Mutating a minibinder against a bacterial Mutator family transposase

A tryptophan, the only one in the target's binding site, sat near the end of a helix rich in hydrophobic side chains. Nearby strands offered more nonpolar surface and exposed backbone. The target was a bacterial Mutator family transposase, possibly a single domain of it, and the binder had 94 residues in four helices.

Target sequence: MSKSFVCSITEQLDPLVNEWQNRSLSAAHYPYLMTDVLYIKIREDHRVLSKSCHISIGITDEGEREIIGFMIQNEESDDTWSTFFEHLKERGLQGTELIISDAHKGLVAAIRQSFTNASWQRC

Starting binder sequence: EDLEERFKEMVREFAESDDPTPELLFEAFEVAAEIFEEEFGVEIDEESISRFLDWAEKIFEVLSSSSSSSSKAAKNVFYVLVSILHEILIEPNR

Computed backbone of the complex, before any changes:
């Protein structure tokens, strides 16, 4: 397997990922969000890099569920949830009424800062 | 070599299909991880691979538990898997 082949595959994936991750959210209404994070480790030569995978599933008034946000960040950032939520807002997310997540203190604080008019509920 | 052709076919199937199977999604991720480990010296921790795949399956179940179609749920999870592969490729190719 060559680097040229892998680079070719990356070029095929890049437009799919970019269109999906950065699509506008302003045309839809998601009063309910489910949010989660998974931490993974990537070994690169003699280093271990820690990454956090953030996801939000939006739920419409009709009960339709879809992933409205997914972001991978360096775990070293103390403000990864705030960065993720700001990304959603920049894409036009508004009108959130309820956010469901784990009772992680940092996450709950970030929700209260980013969604001042929304309620939080433990899974 | 067989791995390369299998990966190309999976990417084409994902790109062209309206209803990809969950098995193809997870298989494509495992194939890509093997390629990246061999070609770039970048390794996703074995526990992290297992946890990520379990997490992706949980997400699929959450999406498909509503009245929405399983094909939409599979498409959403496809983008999650593609996003992690994209992140790995961007980091090593700097």

All structures and binding effects here came from computation, not measurement. A script chose the binder mutations and applied them to the baseline, meaning the best design so far.

1. As for p.Tyr79His/p.Glu91Asp, the binder ended up with worse predicted binding than the starting baseline. In binder helix 4, His79 lay against target Trp20 as tyrosine had, while Asp91 grazed target Lys51 where glutamate had made no lasting contact. The smaller, more polar histidine may have suited the tryptophan less well, though neither mutation was tested alone. Both were dropped.

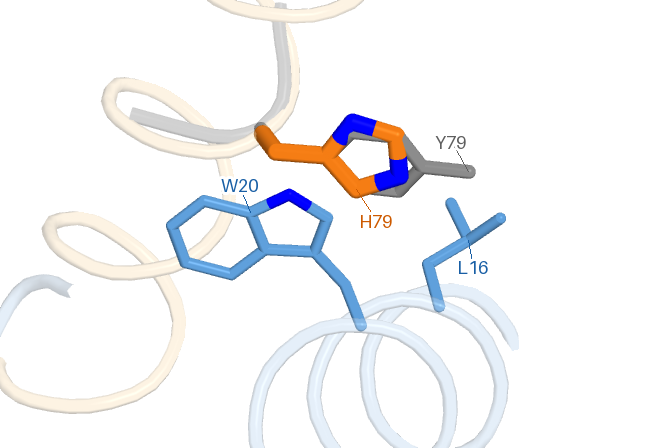
The p.Tyr79His site with target Leu16 and Trp20, showing the old side chain in gray, the new in orange and target residues in blue. Throughout, dashed lines are the polar contacts of just the one model drawn; the discussion ignores those that don't recur across predictions.

2. The p.Ser66Ile/p.Ile88Val change seemed to hurt modelled binding. Binder loop residue 66 still rested on target Arg65. In binder helix 4, Val88 kept target Ile42 and added target Lys51 and Ile72. These contacts did not explain the decline, and the baseline stood.

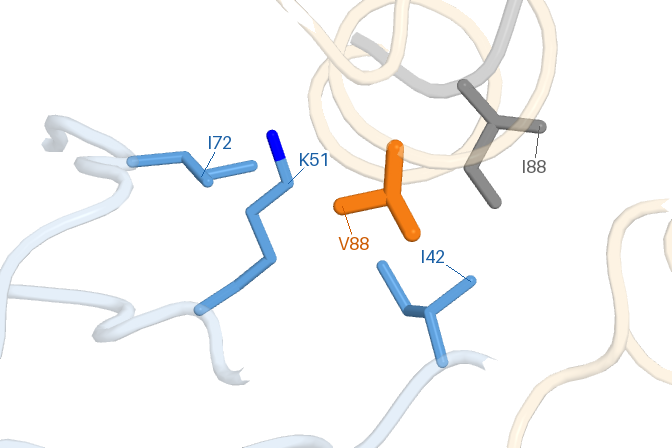
The p.Ile88Val site with target Ile42, Lys51 and Ile72.

3. The p.Lys58Arg/p.Ser83Thr pair appeared to improve predicted binding. Position 58 in binder helix 3 had no stable target partner before or after. In binder helix 4, Thr83 met target Phe70 as serine had, and elsewhere binder Phe36, Glu39 and Ile44 gained packing. Threonine's extra methyl may have fitted the nonpolar surface better, but its effect was not isolated. This design became the baseline.

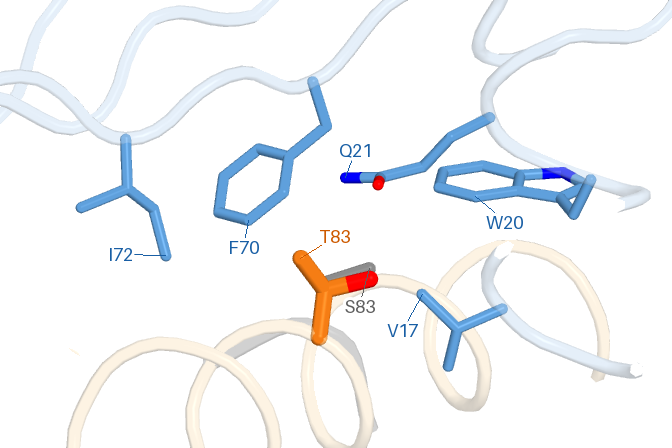
The p.Ser83Thr site with target Val17, Trp20, Gln21, Phe70 and Ile72.

4. The p.Phe7Tyr/p.Val42Leu variant's computed engagement with the target likely faded sharply. In binder helix 1, Phe7 had covered target Phe5 and Ile9; Tyr7 met target Val6 and Ile9 and hydrogen-bonded to Thr10. Binder loop residue 42 kept target Glu44 and added target Ile42. Binder Phe36, Glu39 and Phe40 lost packing, suggesting that the larger side chains disturbed helix 2. Neither was kept.

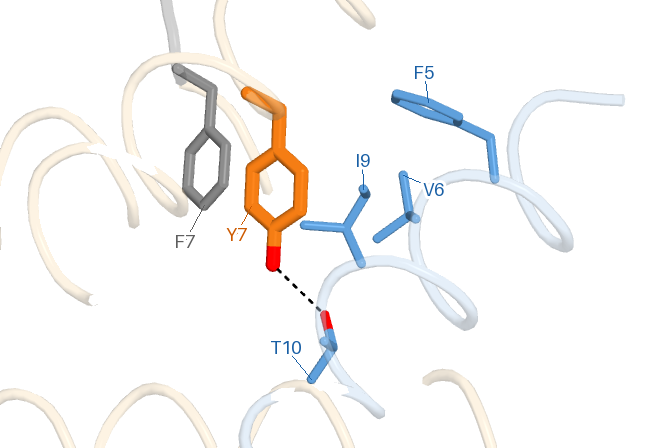
The p.Phe7Tyr site with target Phe5, Val6, Ile9 and Thr10.

5. If p.Phe7Ile/p.Lys72Met was made, binding was expected to be poorer. Binder Ile7 gave up the ring's contacts with target Phe5 and Ile9, and uncharged Met72 in binder helix 4 lost the salt bridge to target Glu64. Either loss could have been responsible, and the baseline was unchanged.

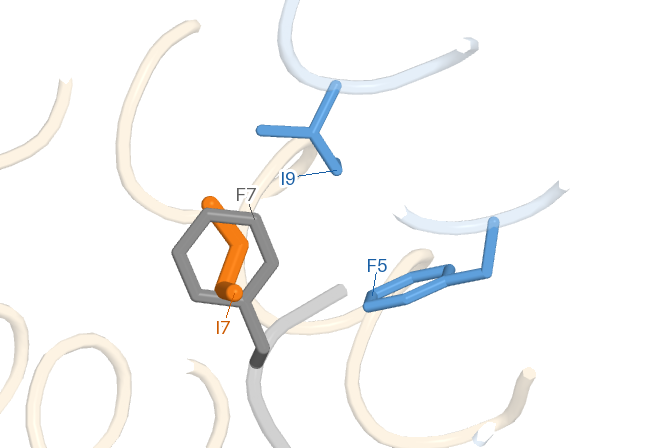
The p.Phe7Ile site with target Phe5 and Ile9.

6. Against the target, the p.Glu4Lys/p.Phe36Val variant was predicted to perform worse than the baseline. In binder helix 1, Lys4 lost glutamate's contact with target Phe5. In binder helix 2, Phe36 had pressed against target Val6 and Ile9, whereas valine only brushed Val6, probably being too short to replace the ring. The design was set aside.

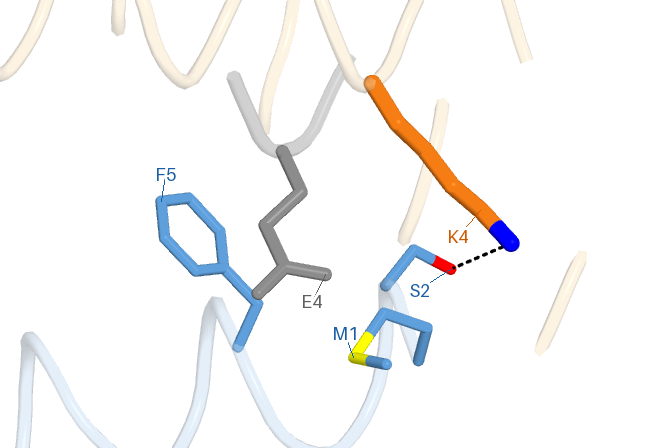
The p.Glu4Lys site with target Met1, Ser2 and Phe5.

7. As for p.Glu4Ala/p.Phe52Ile, the binder ended up with better predicted binding. Binder Ala4 stayed on target Phe5, and Ile52 in binder helix 3 kept target Leu38 while adding Ile40. Binder Thr83 and Glu87 also reached target Gln21. Helix-favoring alanine, a closer fit of isoleucine against the strand, or both may have helped. The pair was carried forward in the new baseline.

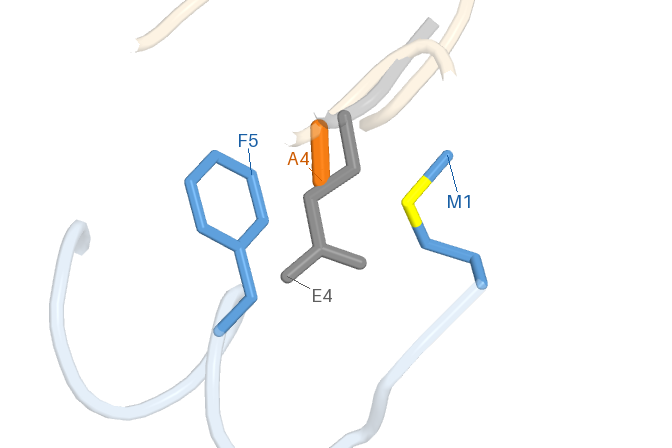
The p.Glu4Ala site with target Met1 and Phe5.

8. The p.Asp45Glu/p.Asn76Gln change seemed to do essentially nothing to modelled binding. Binder loop residue 45 kept its backbone pairing with target Lys41 and gained a salt bridge to target Arg43. In binder helix 4, Gln76 preserved the hydrogen bond to target Ile67's backbone and also touched target Glu66. The longer side chains brought no evident benefit and were not adopted.

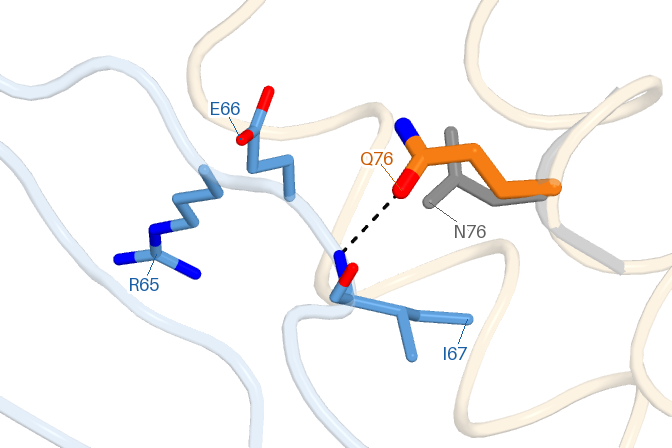
The p.Asn76Gln site with target Arg65, Glu66 and Ile67.

9. The p.Phe40Ala/p.Tyr79Leu pair appeared to have no real effect on predicted binding. In binder helix 2, Ala40 lost target Val6, while neighboring Glu39 gained hydrogen bonds to the target backbone, perhaps compensating. Binder Leu79 retained target Leu16 and Trp20, suggesting that a nonpolar side chain could serve there without a ring. The baseline stayed.

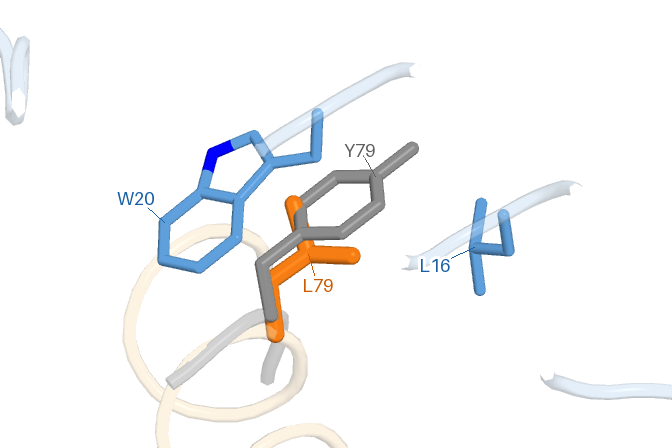
The p.Tyr79Leu site with target Leu16 and Trp20.

10. The p.Lys8Arg/p.Leu63Ala variant's computed engagement with the target likely faded. Arg8 in binder helix 1 remained on target Phe5. In binder helix 3, Leu63 had spanned target Ile57, Arg65, Glu66 and Ile67, but alanine reached only Ile67. An underfilled patch was the probable cost, and the pair was discarded.

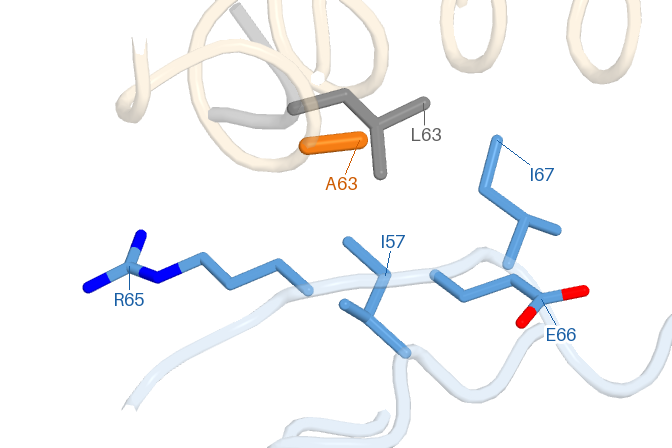
The p.Leu63Ala site with target Ile57, Arg65, Glu66 and Ile67.

11. If p.Val62Ile/p.Asn76Gln was made, binding was expected to be comparable. In binder helix 3, Ile62 kept target Met34 and Ile57 and its backbone hydrogen bond to target Arg65, though it no longer packed against that arginine. Binder Gln76 again held target Ile67 and added Glu66. Both conservative mutations seemed tolerated, but neither was retained.

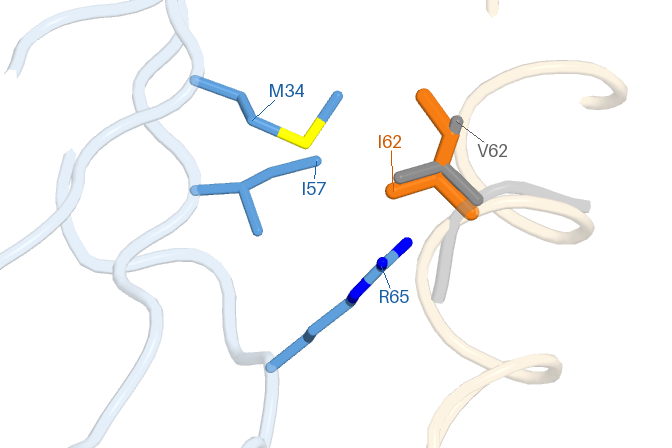
The p.Val62Ile site with target Met34, Ile57 and Arg65.

12. Against the target, the p.Glu43Gln/p.Thr83Leu variant was predicted to perform worse than the baseline. Binder loop residue 43 kept its backbone pairing with target Arg43 but lost the packing there. Binder Leu83 touched target Val17, Gln21 and Phe70 just as threonine had, while contacts along binder helix 2 shifted. Leucine's bulk may have changed how the binder sat. The baseline held.

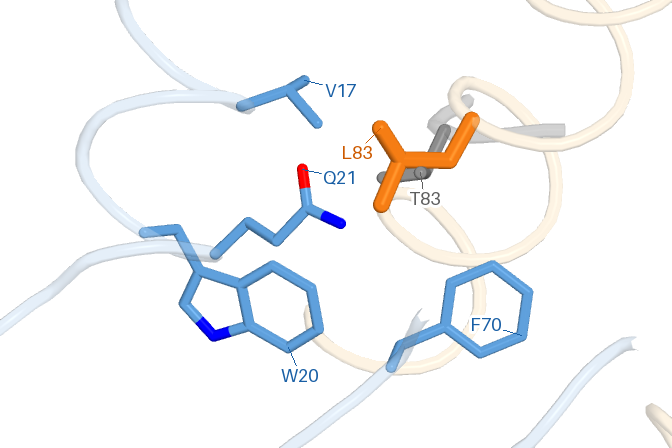
The p.Thr83Leu site with target Val17, Trp20, Gln21 and Phe70.

13. As for p.Ser65Glu/p.Phe78Leu, the binder ended up binding about as well as before in the prediction. In binder helix 3, Glu65 replaced a hydrogen bond to target Arg65 with a salt bridge. In binder helix 4, Leu78 lost target Leu16, and binder Arg94 also lost its salt bridge to target Asp14. Gains and losses may have cancelled, and neither mutation went forward.

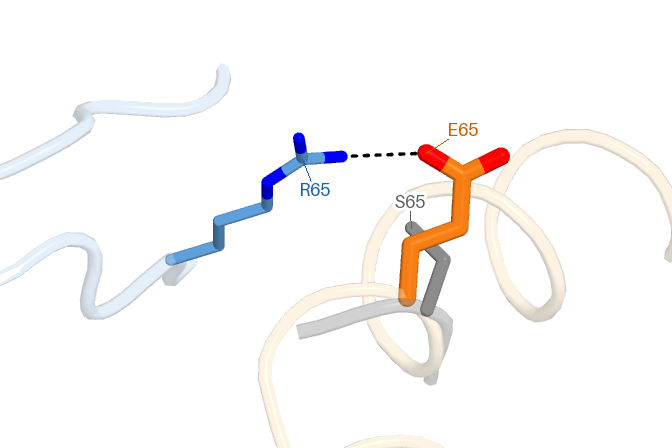
The p.Ser65Glu site with target Arg65.

14. The p.Lys8Glu/p.Leu63Asn change seemed to hurt modelled binding. Binder residue 8 stayed against target Phe5 despite the reversed charge. Binder Asn63 merely skimmed target Ile57, Arg65, Glu66 and Ile67, where leucine had nestled. A polar amide was probably a poor partner for the isoleucines, and the design was dropped.

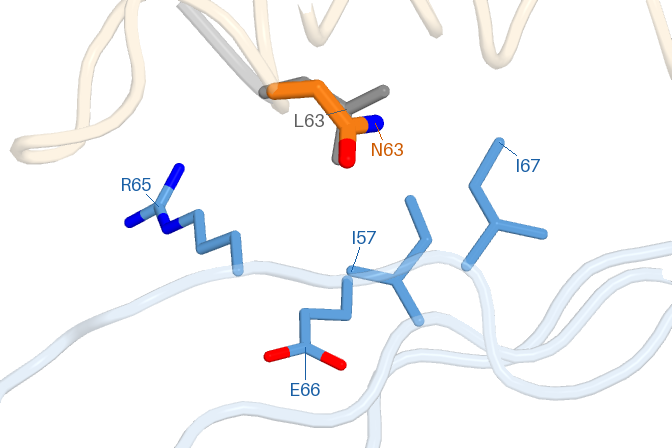
The p.Leu63Asn site with target Ile57, Arg65, Glu66 and Ile67.

15. The p.Phe7Leu/p.Glu87Arg pair appeared to leave predicted binding about the same. Binder Leu7 kept target Phe5, which tyrosine and isoleucine had both lost, hinting that this contact mattered. In binder helix 4, Arg87 maintained the hydrogen bond to target Gln21, added one to target Asn18 and lay against target Ile72. The baseline was not replaced.

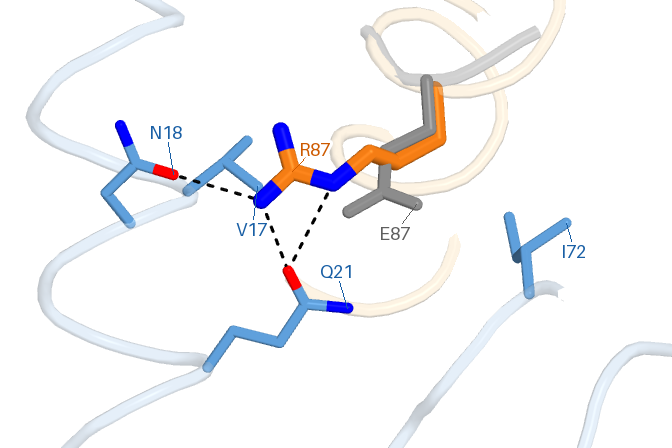
The p.Glu87Arg site with target Val17, Asn18, Gln21 and Ile72.

16. The p.Ile35Gly/p.Thr83Tyr variant's computed engagement with the target likely weakened. In binder helix 2, Ile35 had covered target Met1 and Phe5; glycine hardly reached Phe5. Binder Tyr83 added target Ile72 to threonine's partners, but binder Lys8, Phe36 and Phe78 lost packing. Glycine may have loosened the helix, or tyrosine may have crowded the interface. Both were rejected.

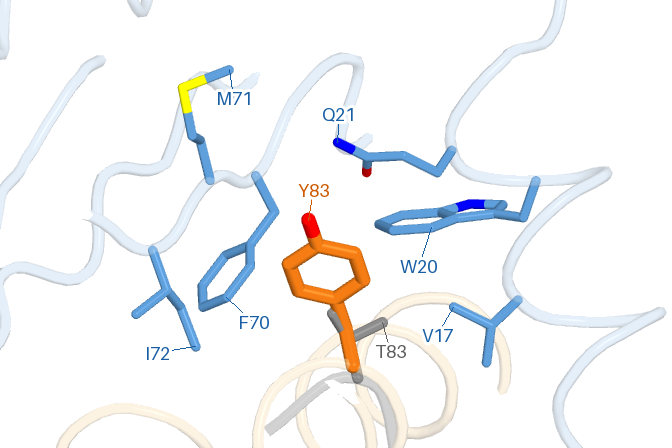
The p.Thr83Tyr site with target Val17, Trp20, Gln21, Phe70, Met71 and Ile72.

17. If p.Ile44Lys/p.Lys72Ala was made, binding was expected to be poorer. Binder loop residue 44 traded faint contacts with target Lys41 and Ile42 for a faint one with Arg43. Binder Ala72 lost lysine's light touch on target Glu64, Arg65 and Glu66. These marginal contacts explained little, although binder Phe36 also left target Val6 and Ile9, suggesting a wider shift. The baseline remained.

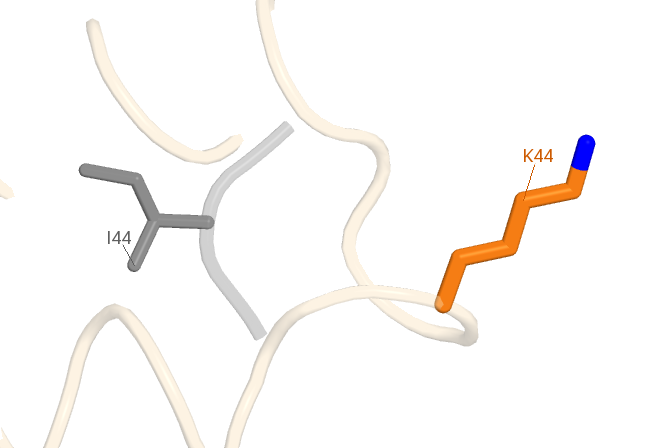
The p.Ile44Lys site, with the old binder laid onto the new pose and no target residue near enough to draw.

18. Against the target, the p.Phe78Gln/p.Ile88His variant was predicted to perform worse than the baseline. Binder Gln78 lost target Leu16. Binder Ile88 had joined target Ile40, Ile42 and Ile72, whereas histidine held only Ile42. Since design 13 had tolerated losing the Leu16 contact, the disrupted isoleucine cluster seemed the likelier cause. Neither mutation was kept.

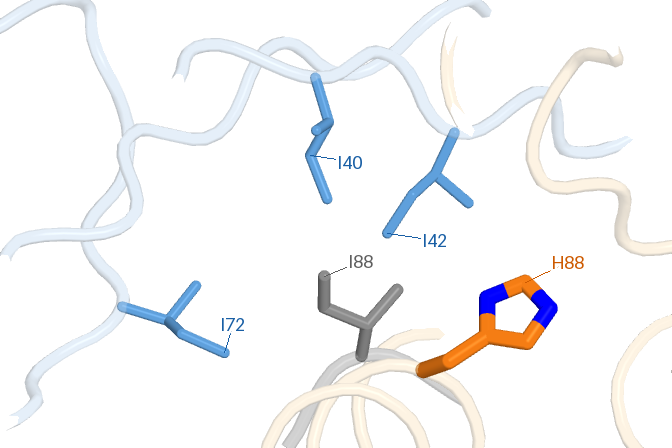
The p.Ile88His site with target Ile40, Ile42 and Ile72.

19. As for p.Leu63His/p.Glu91Met, the binder ended up with worse predicted binding. Binder His63 kept target Ile57, Arg65 and Ile67 but lost Glu66, and it hydrogen-bonded to Ile67's backbone while binder Asn76 ceased to. Binder Met91 removed a like charge near target Asp14 without forming a lasting contact. Polarity at binder position 63 again seemed unfavorable, and the baseline stood.

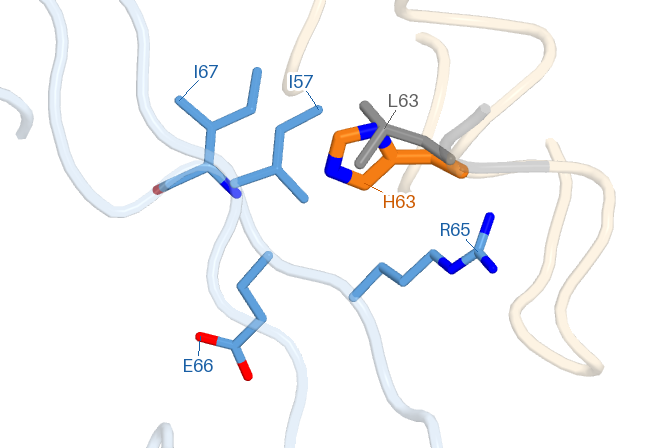
The p.Leu63His site with target Ile57, Arg65, Glu66 and Ile67.

The best overall was design 7, carrying p.Glu4Ala/p.Phe52Ile/p.Lys58Arg/p.Ser83Thr. Its predicted binding was far better than the starting binder's, and its interface was modelled with confidence.

Final binder sequence: EDLAERFKEMVREFAESDDPTPELLFEAFEVAAEIFEEEFGVEIDEESISRILDWAERIFEVLSSSSSSSSKAAKNVFYVLVTILHEILIEPNR

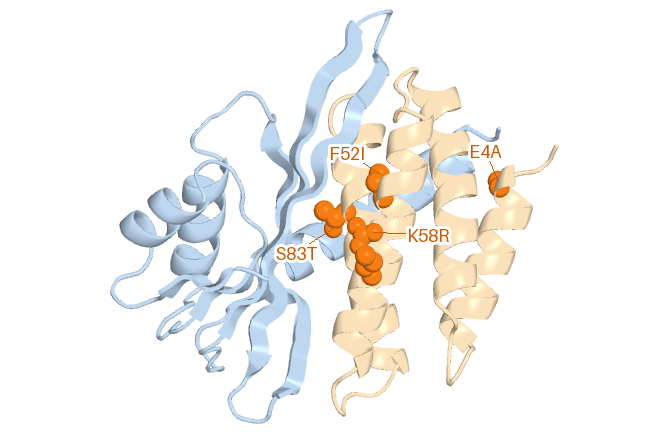
The whole final complex, with the target in pale blue, the binder in pale orange and side chains that differ from the start as orange spheres.

The predictions favored a binder that covered both the target's helix and its strands with well-fitted nonpolar side chains, although paired mutations left each positional preference an inference. On the strands, they favored binder Leu63 against target Ile57 and Ile67, binder Ile88 among target Ile40, Ile42 and Ile72, and binder Ile52 on target Leu38 and Ile40, with valine or isoleucine at binder position 62. Binder Trp55, never mutated, lay across the strands and hydrogen-bonded to target Asp36. Backbone pairing from binder positions 43 and 45, and an amide at 76, supplied further polar anchors.

Along the target helix, the predictions favored alanine at binder position 4, phenylalanine or leucine at 7, large hydrophobic residues at 35 and 36, tyrosine or leucine at 79, and compact threonine at 83. They disfavored designs with small or polar residues at binder position 63, bulk at 83, valine or histidine at 88, tyrosine or isoleucine at 7, or loss of Lys72. Designs that added salt bridges or hydrogen bonds at the rim in place of better packing showed no predicted gain.